Researcher: The target is the bacterial small ribosomal subunit protein bS6.

Target sequence: MSLYRATFALRPELEEEEKNSTVKEVQDFVVSQNGKIENVESGIQKFAFEVDKTNKGFFVSIIFEVDASKVDGIHQFLIKKRDIIRAMLTRQEIHLKNKDKGGKKDERIESGSPDRESRPRS

Starting minibinder: QSRFMRMLQRDFNEAKRKKATIALVRRKIERNRRLIRSDEDRADFAFYRMVMRQRIRELEAAQ

Predicted structure:
């Protein structure tokens, strides 16, 4: 199993309860794929420039462990979810602001193989 | 997801995991900035840049 980060943006018109429900659904889906949630971060981020007279967006970042074979399914779940307008799933080597755990980045095949060879058909 | 957003995801995934450097990530950001052709691309890029800046912070912390 490897560590991943999913970062996604929510539709700005969502009410607080809708935002919380969407985040919960993503977490539950990760767990349903035998993943383990390590951390959840959320907040408003400012854009470097205006987008449609709005320079803020609500973003969520979830760090989780899951088998590499499940990653594409989780990515598709995020992309297909109605209230998520943008999503990116990346492999995570370390936690930001960790205590010293003595761990090093893992150089195993997961970090180099399918992600590197996968190409969107665009 | 838009075609531009899928390209951005693929470009990131093709970066060397163990050999990724802050310089490489910054070059990818700049290259993709030049590919913006629409307001939708601009919004996709803003999101991408935020994610890539998170990656830069991770690489800085690993030093």
């Amino acid at each position: 199993m490897s560590l991943y980060r999913a970062t996604f943006a929510l539709r700005p018109e969502l009410e607080e309860e809708e935002k919380n429900s969407t985040v919960k659904e993503v977490q539950d889906f990760v767990v349903s794929q035998n993943g383990k949630i390590e951390n959840v971060e959320s907040g408003i981020q400012k854009f470097a420039f205006e987008v449609d007279k709005t320079n803020k967006g609500f973003f969520v970042s979830i760090i989780f462990e899951v088998d590499a074979s499940k990653v594409d399914g989780i990515h598709q779940f995020l992309i297909k979810k109605r209230d998520i307008i943008r999503a990116m799933l990346t492999r995570q080597e370390i936690h930001l602001k960790n205590k010293d755990k003595g761990g090093k980045k893992d150089e195993r095949i997961e970090s180099g193989s399918p992600d590197r060879e996968s190409r969107p058909r665009s | 997801q838009s075609r531009f957003m899928r390209m951005l995801q693929r470009d990131f995934n093709e970066a060397k995991r163990k050999k990724a450097t802050i310089a490489l990530v910054r070059r990818k950001i700049e290259r993709n900035r030049r590919l913006i052709r629409s307001d939708e691309d601009r919004a996709d890029f803003a999101f991408y840049r935020m994610v890539m800046r998170q990656r830069i912070r991770e690489l800085e912390a690993a030093q």

Modeller: All structures and outcomes here are computed predictions, assessed at the binding interface, rather than measurements.

Researcher: The first step is F47D, in the binder's third helix. What happens?

Modeller: Predicted binding is greatly reduced. Binder Phe47 lies against the target's strands at Thr7, Phe8, Ala9, Arg86, Ala87 and Met88. With aspartate, the binder cannot be placed reliably, probably because a small, charged group cannot replace a broad nonpolar ring. The starting design remains the template, the best design so far.

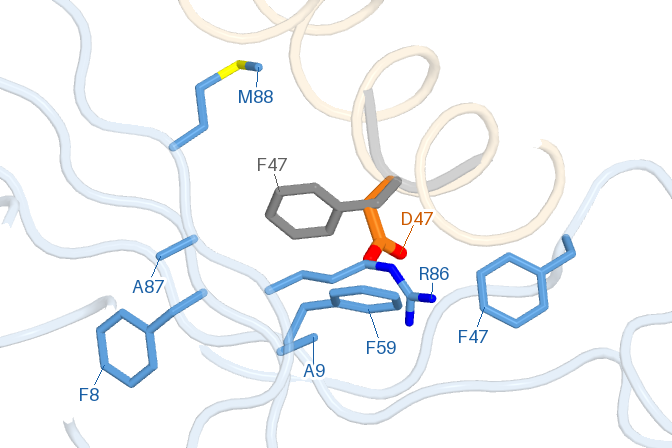
F47D laid onto the template's pose, with the old side chain gray, the new one orange, and target residues including Phe8, Ala9 and Arg86 blue. In every panel, a dashed line is a polar contact in that particular model; the description keeps to bonds found in a majority of the models.

Researcher: What about Y48L, next door?

Modeller: That reduces predicted binding. Binder Tyr48 rests on target Met88, and the leucine variant has no dependable pose. Leucine is hydrophobic too, but may cover the methionine less well than a flat ring does. Tyr48 stays.

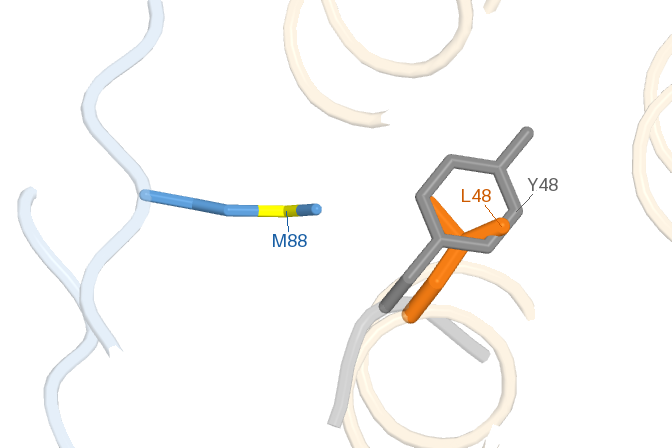
Y48L beside target Met88.

Researcher: And N13H, in the first helix?

Modeller: Predicted binding is essentially unchanged. Binder Asn13 grazes target Leu89, while histidine grazes target Glu107. The binder moves, bringing its Leu8 and Phe12 onto target Met88, while its Gln9 leaves target His75 and its Tyr48 leaves Met88. These changes may cancel out, and the mutation is not kept.

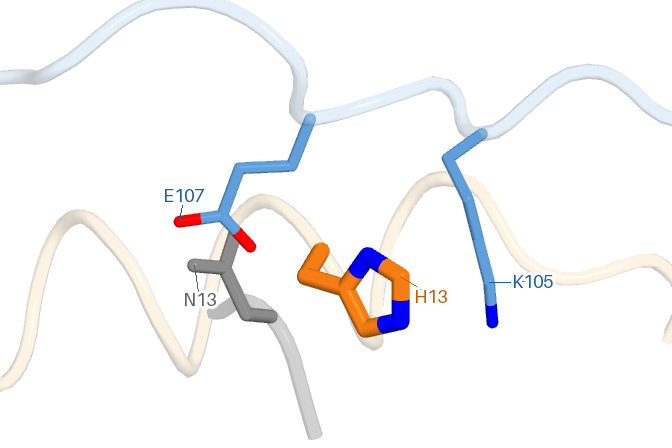
N13H near target Lys105 and Glu107, with the old binder laid onto the new pose.

Researcher: What does F47N do?

Modeller: It sharply reduces predicted binding. The ring's packing on the target's strands gives way to an uncertain pose. Asparagine is neutral, so charge is unlikely to be the whole explanation for the aspartate result, and both probably lack the ring's nonpolar surface and shape. The template keeps Phe47.

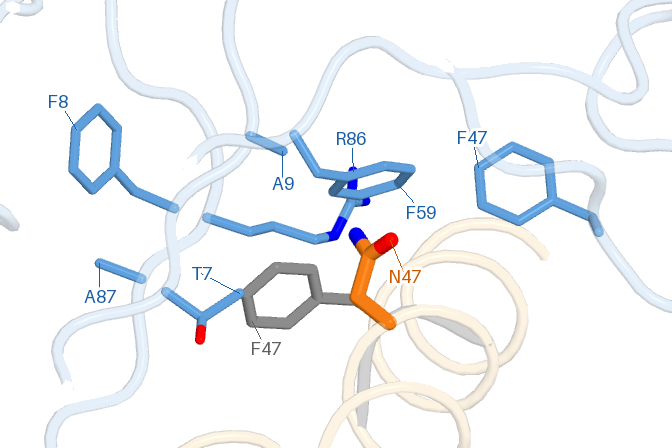
F47N laid onto the template's pose, near target Thr7, Phe8, Ala9 and Arg86.

Researcher: How does E40A/Q54Y fare, with both mutations in the third helix?

Modeller: Predicted binding stays about level. Binder Glu40 only brushes target Arg86, and alanine finds no consistent partner. At binder position 54, a hydrogen bond to target Thr7 is exchanged for tyrosine packing on target Arg5 and Ser61 in a shifted pose. The separate effects are unknown, and neither mutation is adopted.

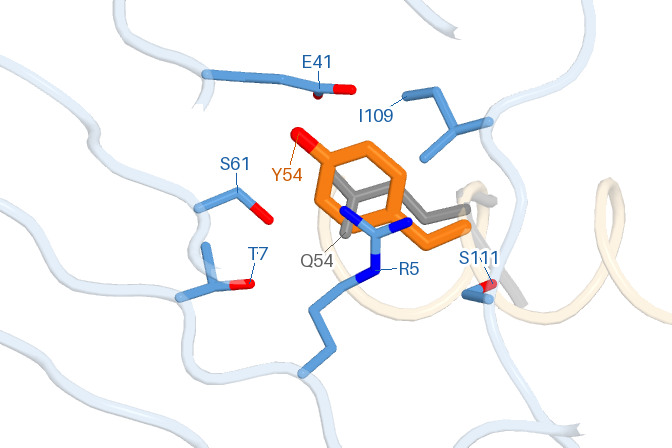
Q54Y near target Arg5, Thr7 and Ser61, with the old binder laid onto the new pose.

Researcher: What comes of F47L?

Modeller: Predicted binding is reduced, though less severely than with aspartate or asparagine. The variant has no trustworthy pose, so its contacts cannot be compared with the ring's. Leucine presumably preserves some of the nonpolar character suited to the target's strands, but lacks a wide, flat face. Phe47 remains.

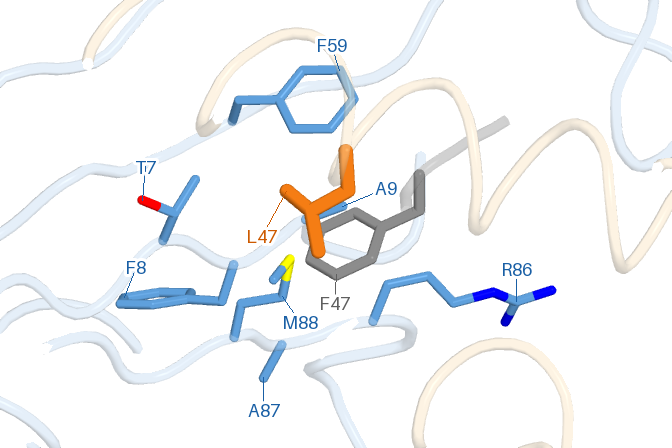
F47L among target Thr7, Phe8, Ala9, Phe59 and Met88.

Researcher: What about R17Y, in the loop after the first helix?

Modeller: Predicted binding is improved, and this becomes the template. Binder Arg17 has no lasting target contact, whereas tyrosine lightly meets target Glu93. The pose adjusts, and binder Phe12 gains packing on target Met88. The benefit may be indirect, since tyrosine's own faint contact explains little.

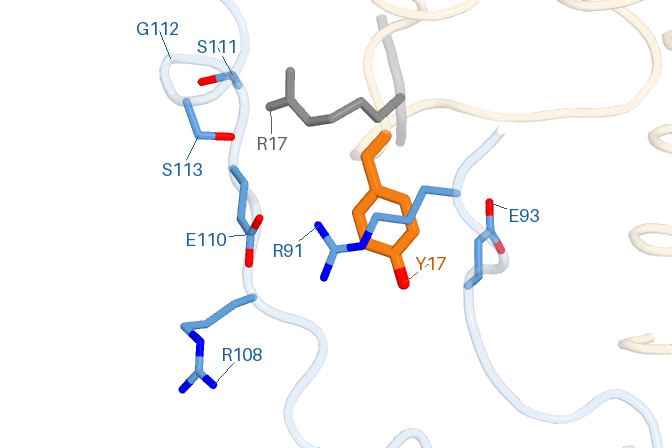
R17Y near target Arg91, Glu93 and Arg108.

Researcher: The next step is M5W/Y17R. How does it turn out?

Modeller: Predicted binding is greatly reduced. In the template, Met5 of the first helix sits against target Met88 and Tyr17 skims target Glu93, but the variant cannot be positioned with confidence. Restoring arginine undoes the previous gain, yet this loss is larger than that gain, which suggests that tryptophan also does harm. Its rigid double ring may not fit where a flexible methionine does. The template retains Met5 and Tyr17.

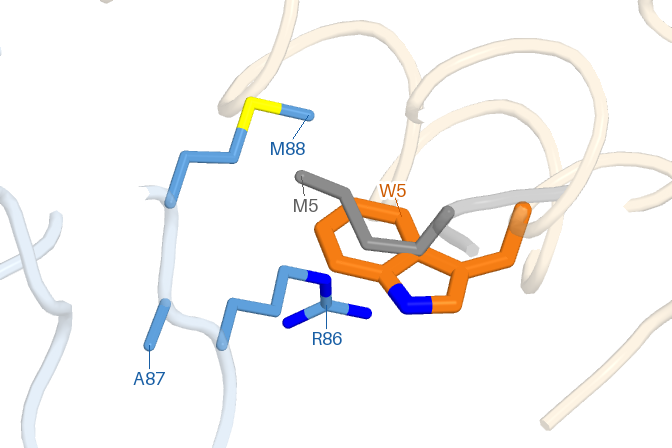
M5W beside target Arg86, Ala87 and Met88.

Researcher: And A43K, in the third helix?

Modeller: That leaves predicted binding much the same. Binder Ala43 has only glancing contact with target Val51 and Arg86. After a shift in pose, lysine has similarly faint contact with target Asn55 and Arg86. The position seems to lie at the rim of the interface, where a long, charged side chain can stay in water. The mutation is not carried forward.

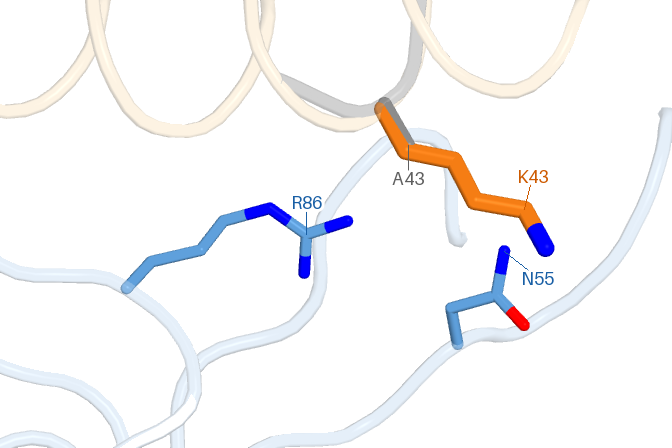
A43K near target Asn55 and Arg86, with the old binder laid onto the new pose.

Researcher: What happens with Q9M, in the first helix?

Modeller: Predicted binding is reduced. Binder Gln9 lies against target His75 and Met88 and hydrogen-bonds to the backbone of target Leu89. Methionine keeps only the Met88 contact, having no amide to make that bond. As the binder moves, its Lys16 gains a hydrogen bond to the backbone of target Arg91, but its Met5 and Tyr48 both come off Met88. The losses apparently outweigh the gain, and Gln9 stays.

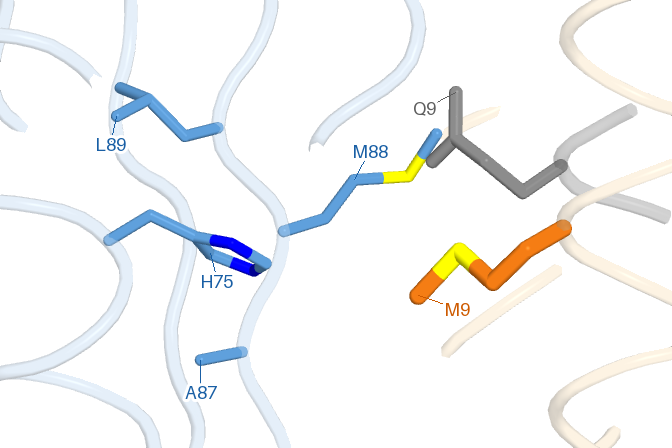
Q9M near target His75, Met88 and Leu89.

Researcher: How about V51D, in the third helix?

Modeller: It reduces predicted binding by a wide margin. Binder Val51 nestles against target Thr7 and Met88, while the aspartate variant has no reliable placement. Burying a carboxylate there would probably strip away its water without supplying a compensating partner. The template keeps valine.

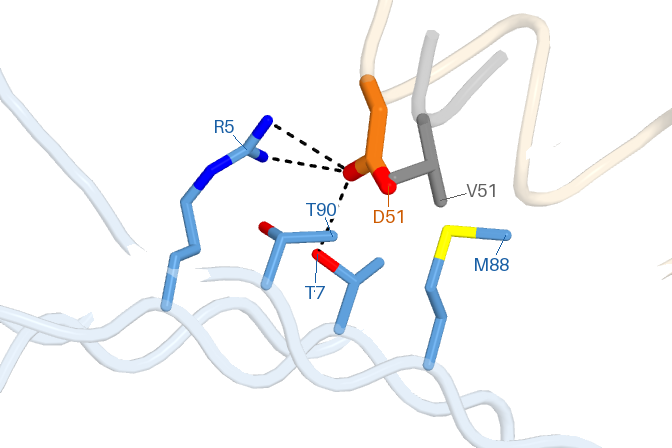
V51D near target Arg5, Thr7, Met88 and Thr90.

Researcher: What does R10T/N13D do in the first helix?

Modeller: Together they improve predicted binding, and both enter the template. Neither arginine nor threonine at binder position 10 holds a target contact. Position 13 goes from brushing target Leu89 to placing a negative charge near target Asp72, which would ordinarily be unfavorable.

In the new pose, binder Lys16 forms a salt bridge with that same Asp72. Meanwhile, binder Gln9 loses its packing on target Met88 and its bond to the Leu89 backbone, and binder Arg55 loses a salt bridge with target Glu93. These mixed changes do not readily explain the improvement, and neither mutation can be credited alone.

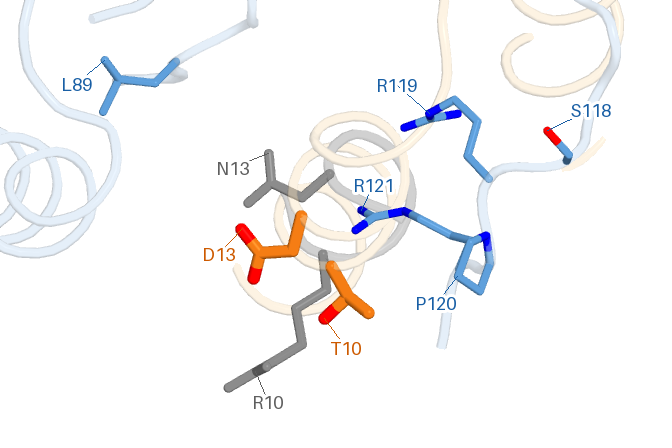
R10T/N13D with target Leu89, Ser118, Arg119, Pro120 and Arg121.

Researcher: What is the effect of V51L?

Modeller: Predicted binding is reduced. Leucine touches target Thr7 and Met88 just as valine does, but the binder shifts. Its Gln9 regains the contacts with target Met88 and Leu89, while its Lys16 leaves target Asp72 and ends up near the like charge of target Arg5. That arginine also loses its packing with binder Gln54 and its salt bridge with binder Glu58. Taken with the aspartate result, this suggests that position 51 needs to be compact as well as nonpolar. Val51 is retained.

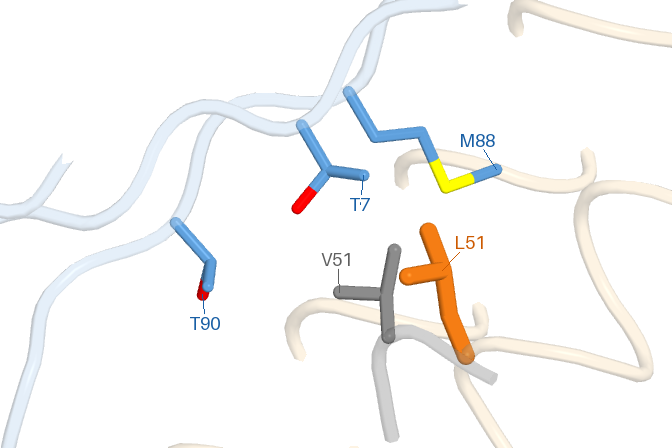
V51L beside target Thr7, Met88 and Thr90.

Researcher: And F47I?

Modeller: There is a large reduction in predicted binding. The ring's contacts with the target's strands are replaced by an unresolved pose. Isoleucine is hydrophobic, so that property alone seems insufficient. Its branch close to the backbone may fit less well than leucine's shape, although those two mutations are made on different templates. Phe47 stays.

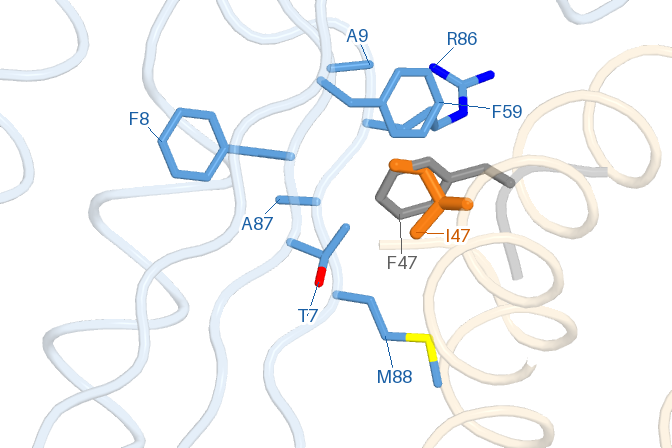
F47I among target Thr7, Phe8, Ala9, Arg86 and Ala87.

Researcher: How does F47Y fare?

Modeller: Predicted binding is again greatly reduced. Tyrosine preserves the ring that lies on the target's strands, yet no convincing pose emerges. The added hydroxyl may have neither room nor a hydrogen-bond partner in so close a fit. The template is left as it is.

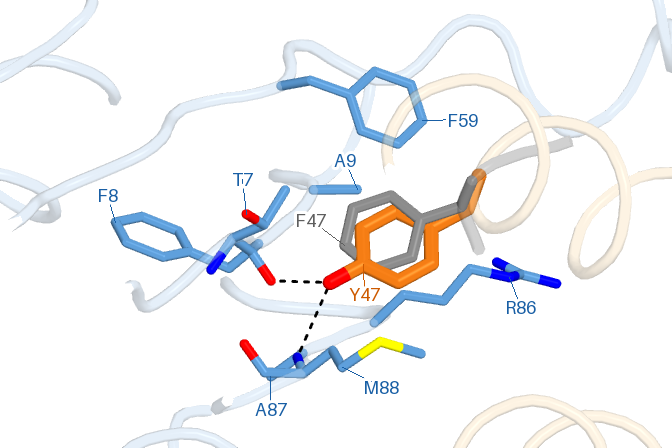
F47Y among target Phe8, Ala9, Phe59, Arg86 and Ala87.

Researcher: What about E58W, toward the end of the third helix?

Modeller: That reduces predicted binding. Binder Glu58 makes a salt bridge with target Arg5, whereas tryptophan leans on target Gln92 and Ile94. The pose changes, with binder Met52 reaching target Met88 and binder Gln54 leaving Arg5. The added packing apparently does not repay the loss of the charge pair, and Glu58 is kept.

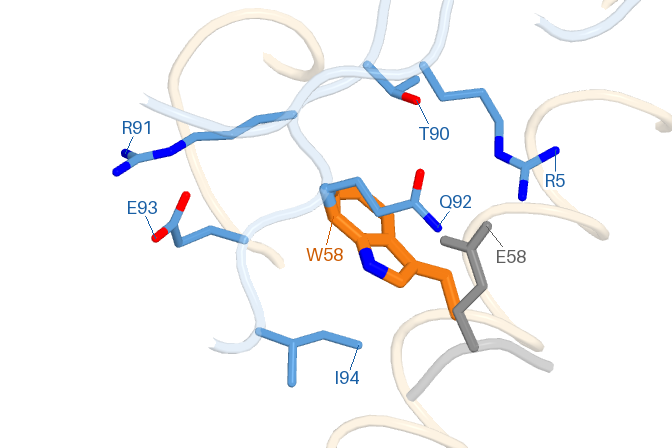
E58W near target Arg5, Gln92 and Ile94.

Researcher: What happens with F12Y, in the first helix?

Modeller: Predicted binding is improved, making this the new template. Like binder Phe12, tyrosine covers target Met88 and Thr90, and it adds a hydrogen bond to the backbone of target Arg91. In the adjusted pose, binder Gln1 and Gln9 bond to the backbone of target Ala87 and Leu89, respectively, and binder Met52 meets Met88. Binder Met5 leaves Met88, and the bridge from binder Lys16 to target Asp72 is lost. A hydroxyl probably helps here because it can reach a polar partner while the ring keeps its packing.

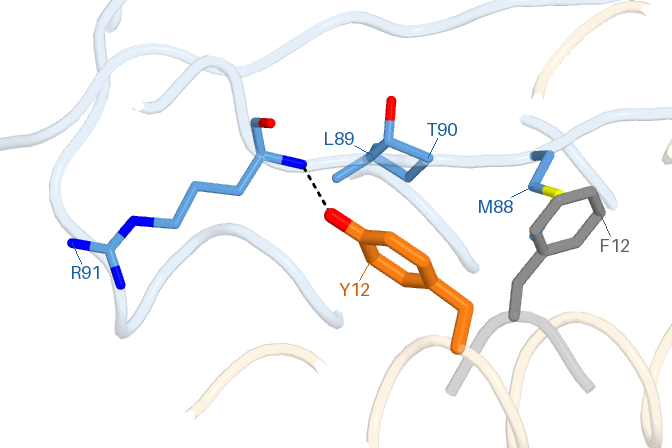
F12Y beside target Met88, Leu89, Thr90 and Arg91.

Researcher: And K19H, in the loop after the first helix?

Modeller: Predicted binding is reduced. Binder Lys19 has no regular partner on the target, while histidine rests against target Glu93 and hydrogen-bonds to it as the pose shifts. These added contacts do not explain the decline. The template keeps Lys19.

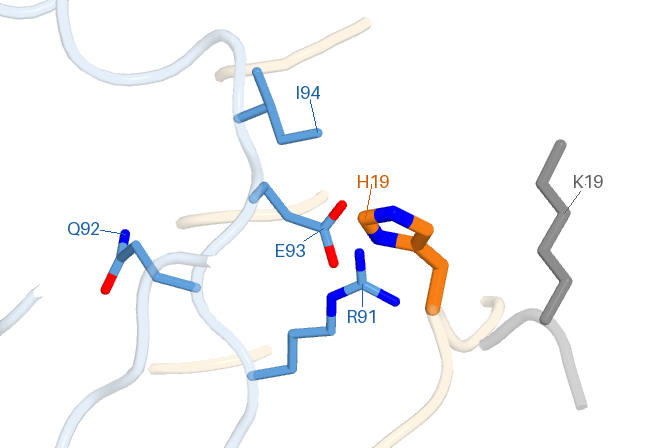
K19H near target Arg91, Gln92, Glu93 and Ile94, with the old binder laid onto the new pose.

Researcher: Which design is best overall?

Modeller: It is the one carrying R10T/F12Y/N13D/R17Y. Its predicted binding is greatly improved over the start, and its interface is modelled with confidence.

Final sequence: QSRFMRMLQTDYDEAKYKKATIALVRRKIERNRRLIRSDEDRADFAFYRMVMRQRIRELEAAQ

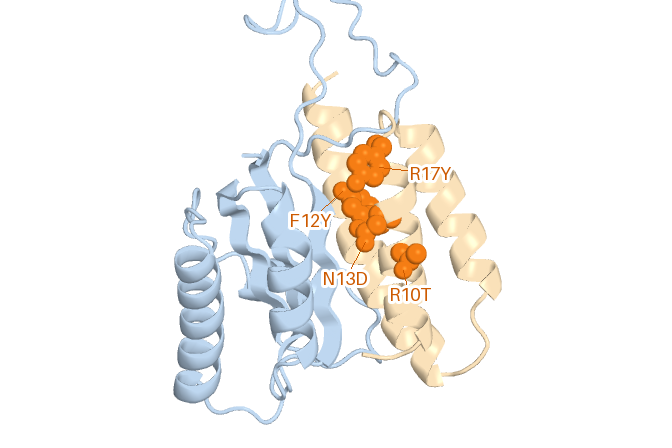
The whole final complex, with the target pale blue, the binder pale orange, and side chains that differ from the start as orange spheres.

Researcher: What does this target want from a binder?

Modeller: The predictions favor closely fitted nonpolar packing from the binder's third helix onto the target's strands. Position 47 prefers phenylalanine, which in the final design meets target Thr7, Phe8, Ala9, Phe59, Arg86 and Ala87. Position 51 prefers a compact valine against target Thr7 and Met88, and position 48 prefers tyrosine to leucine on Met88. Binder Met50 and Met52 extend the patch to target Phe59 and Met88, though neither is varied here.

Around that patch, the predictions favor matched polar groups. Binder Gln1, Gln9 and Tyr12 hydrogen-bond to the target backbone at Ala87, Leu89 and Arg91, while binder Asp44 and Glu58 pair with target Arg86 and Arg5. The binder's Tyr17 and its Thr10 and Asp13 pair are also favored, for less clear reasons.

The predictions argue against polar or aliphatic replacements, or even tyrosine, at binder position 47, against a negative charge or extra bulk at 51, and probably against tryptophan at 5. They also disfavor histidine at 19, and trading the hydrogen bond at 9 or the salt bridge at 58 for hydrophobic contact.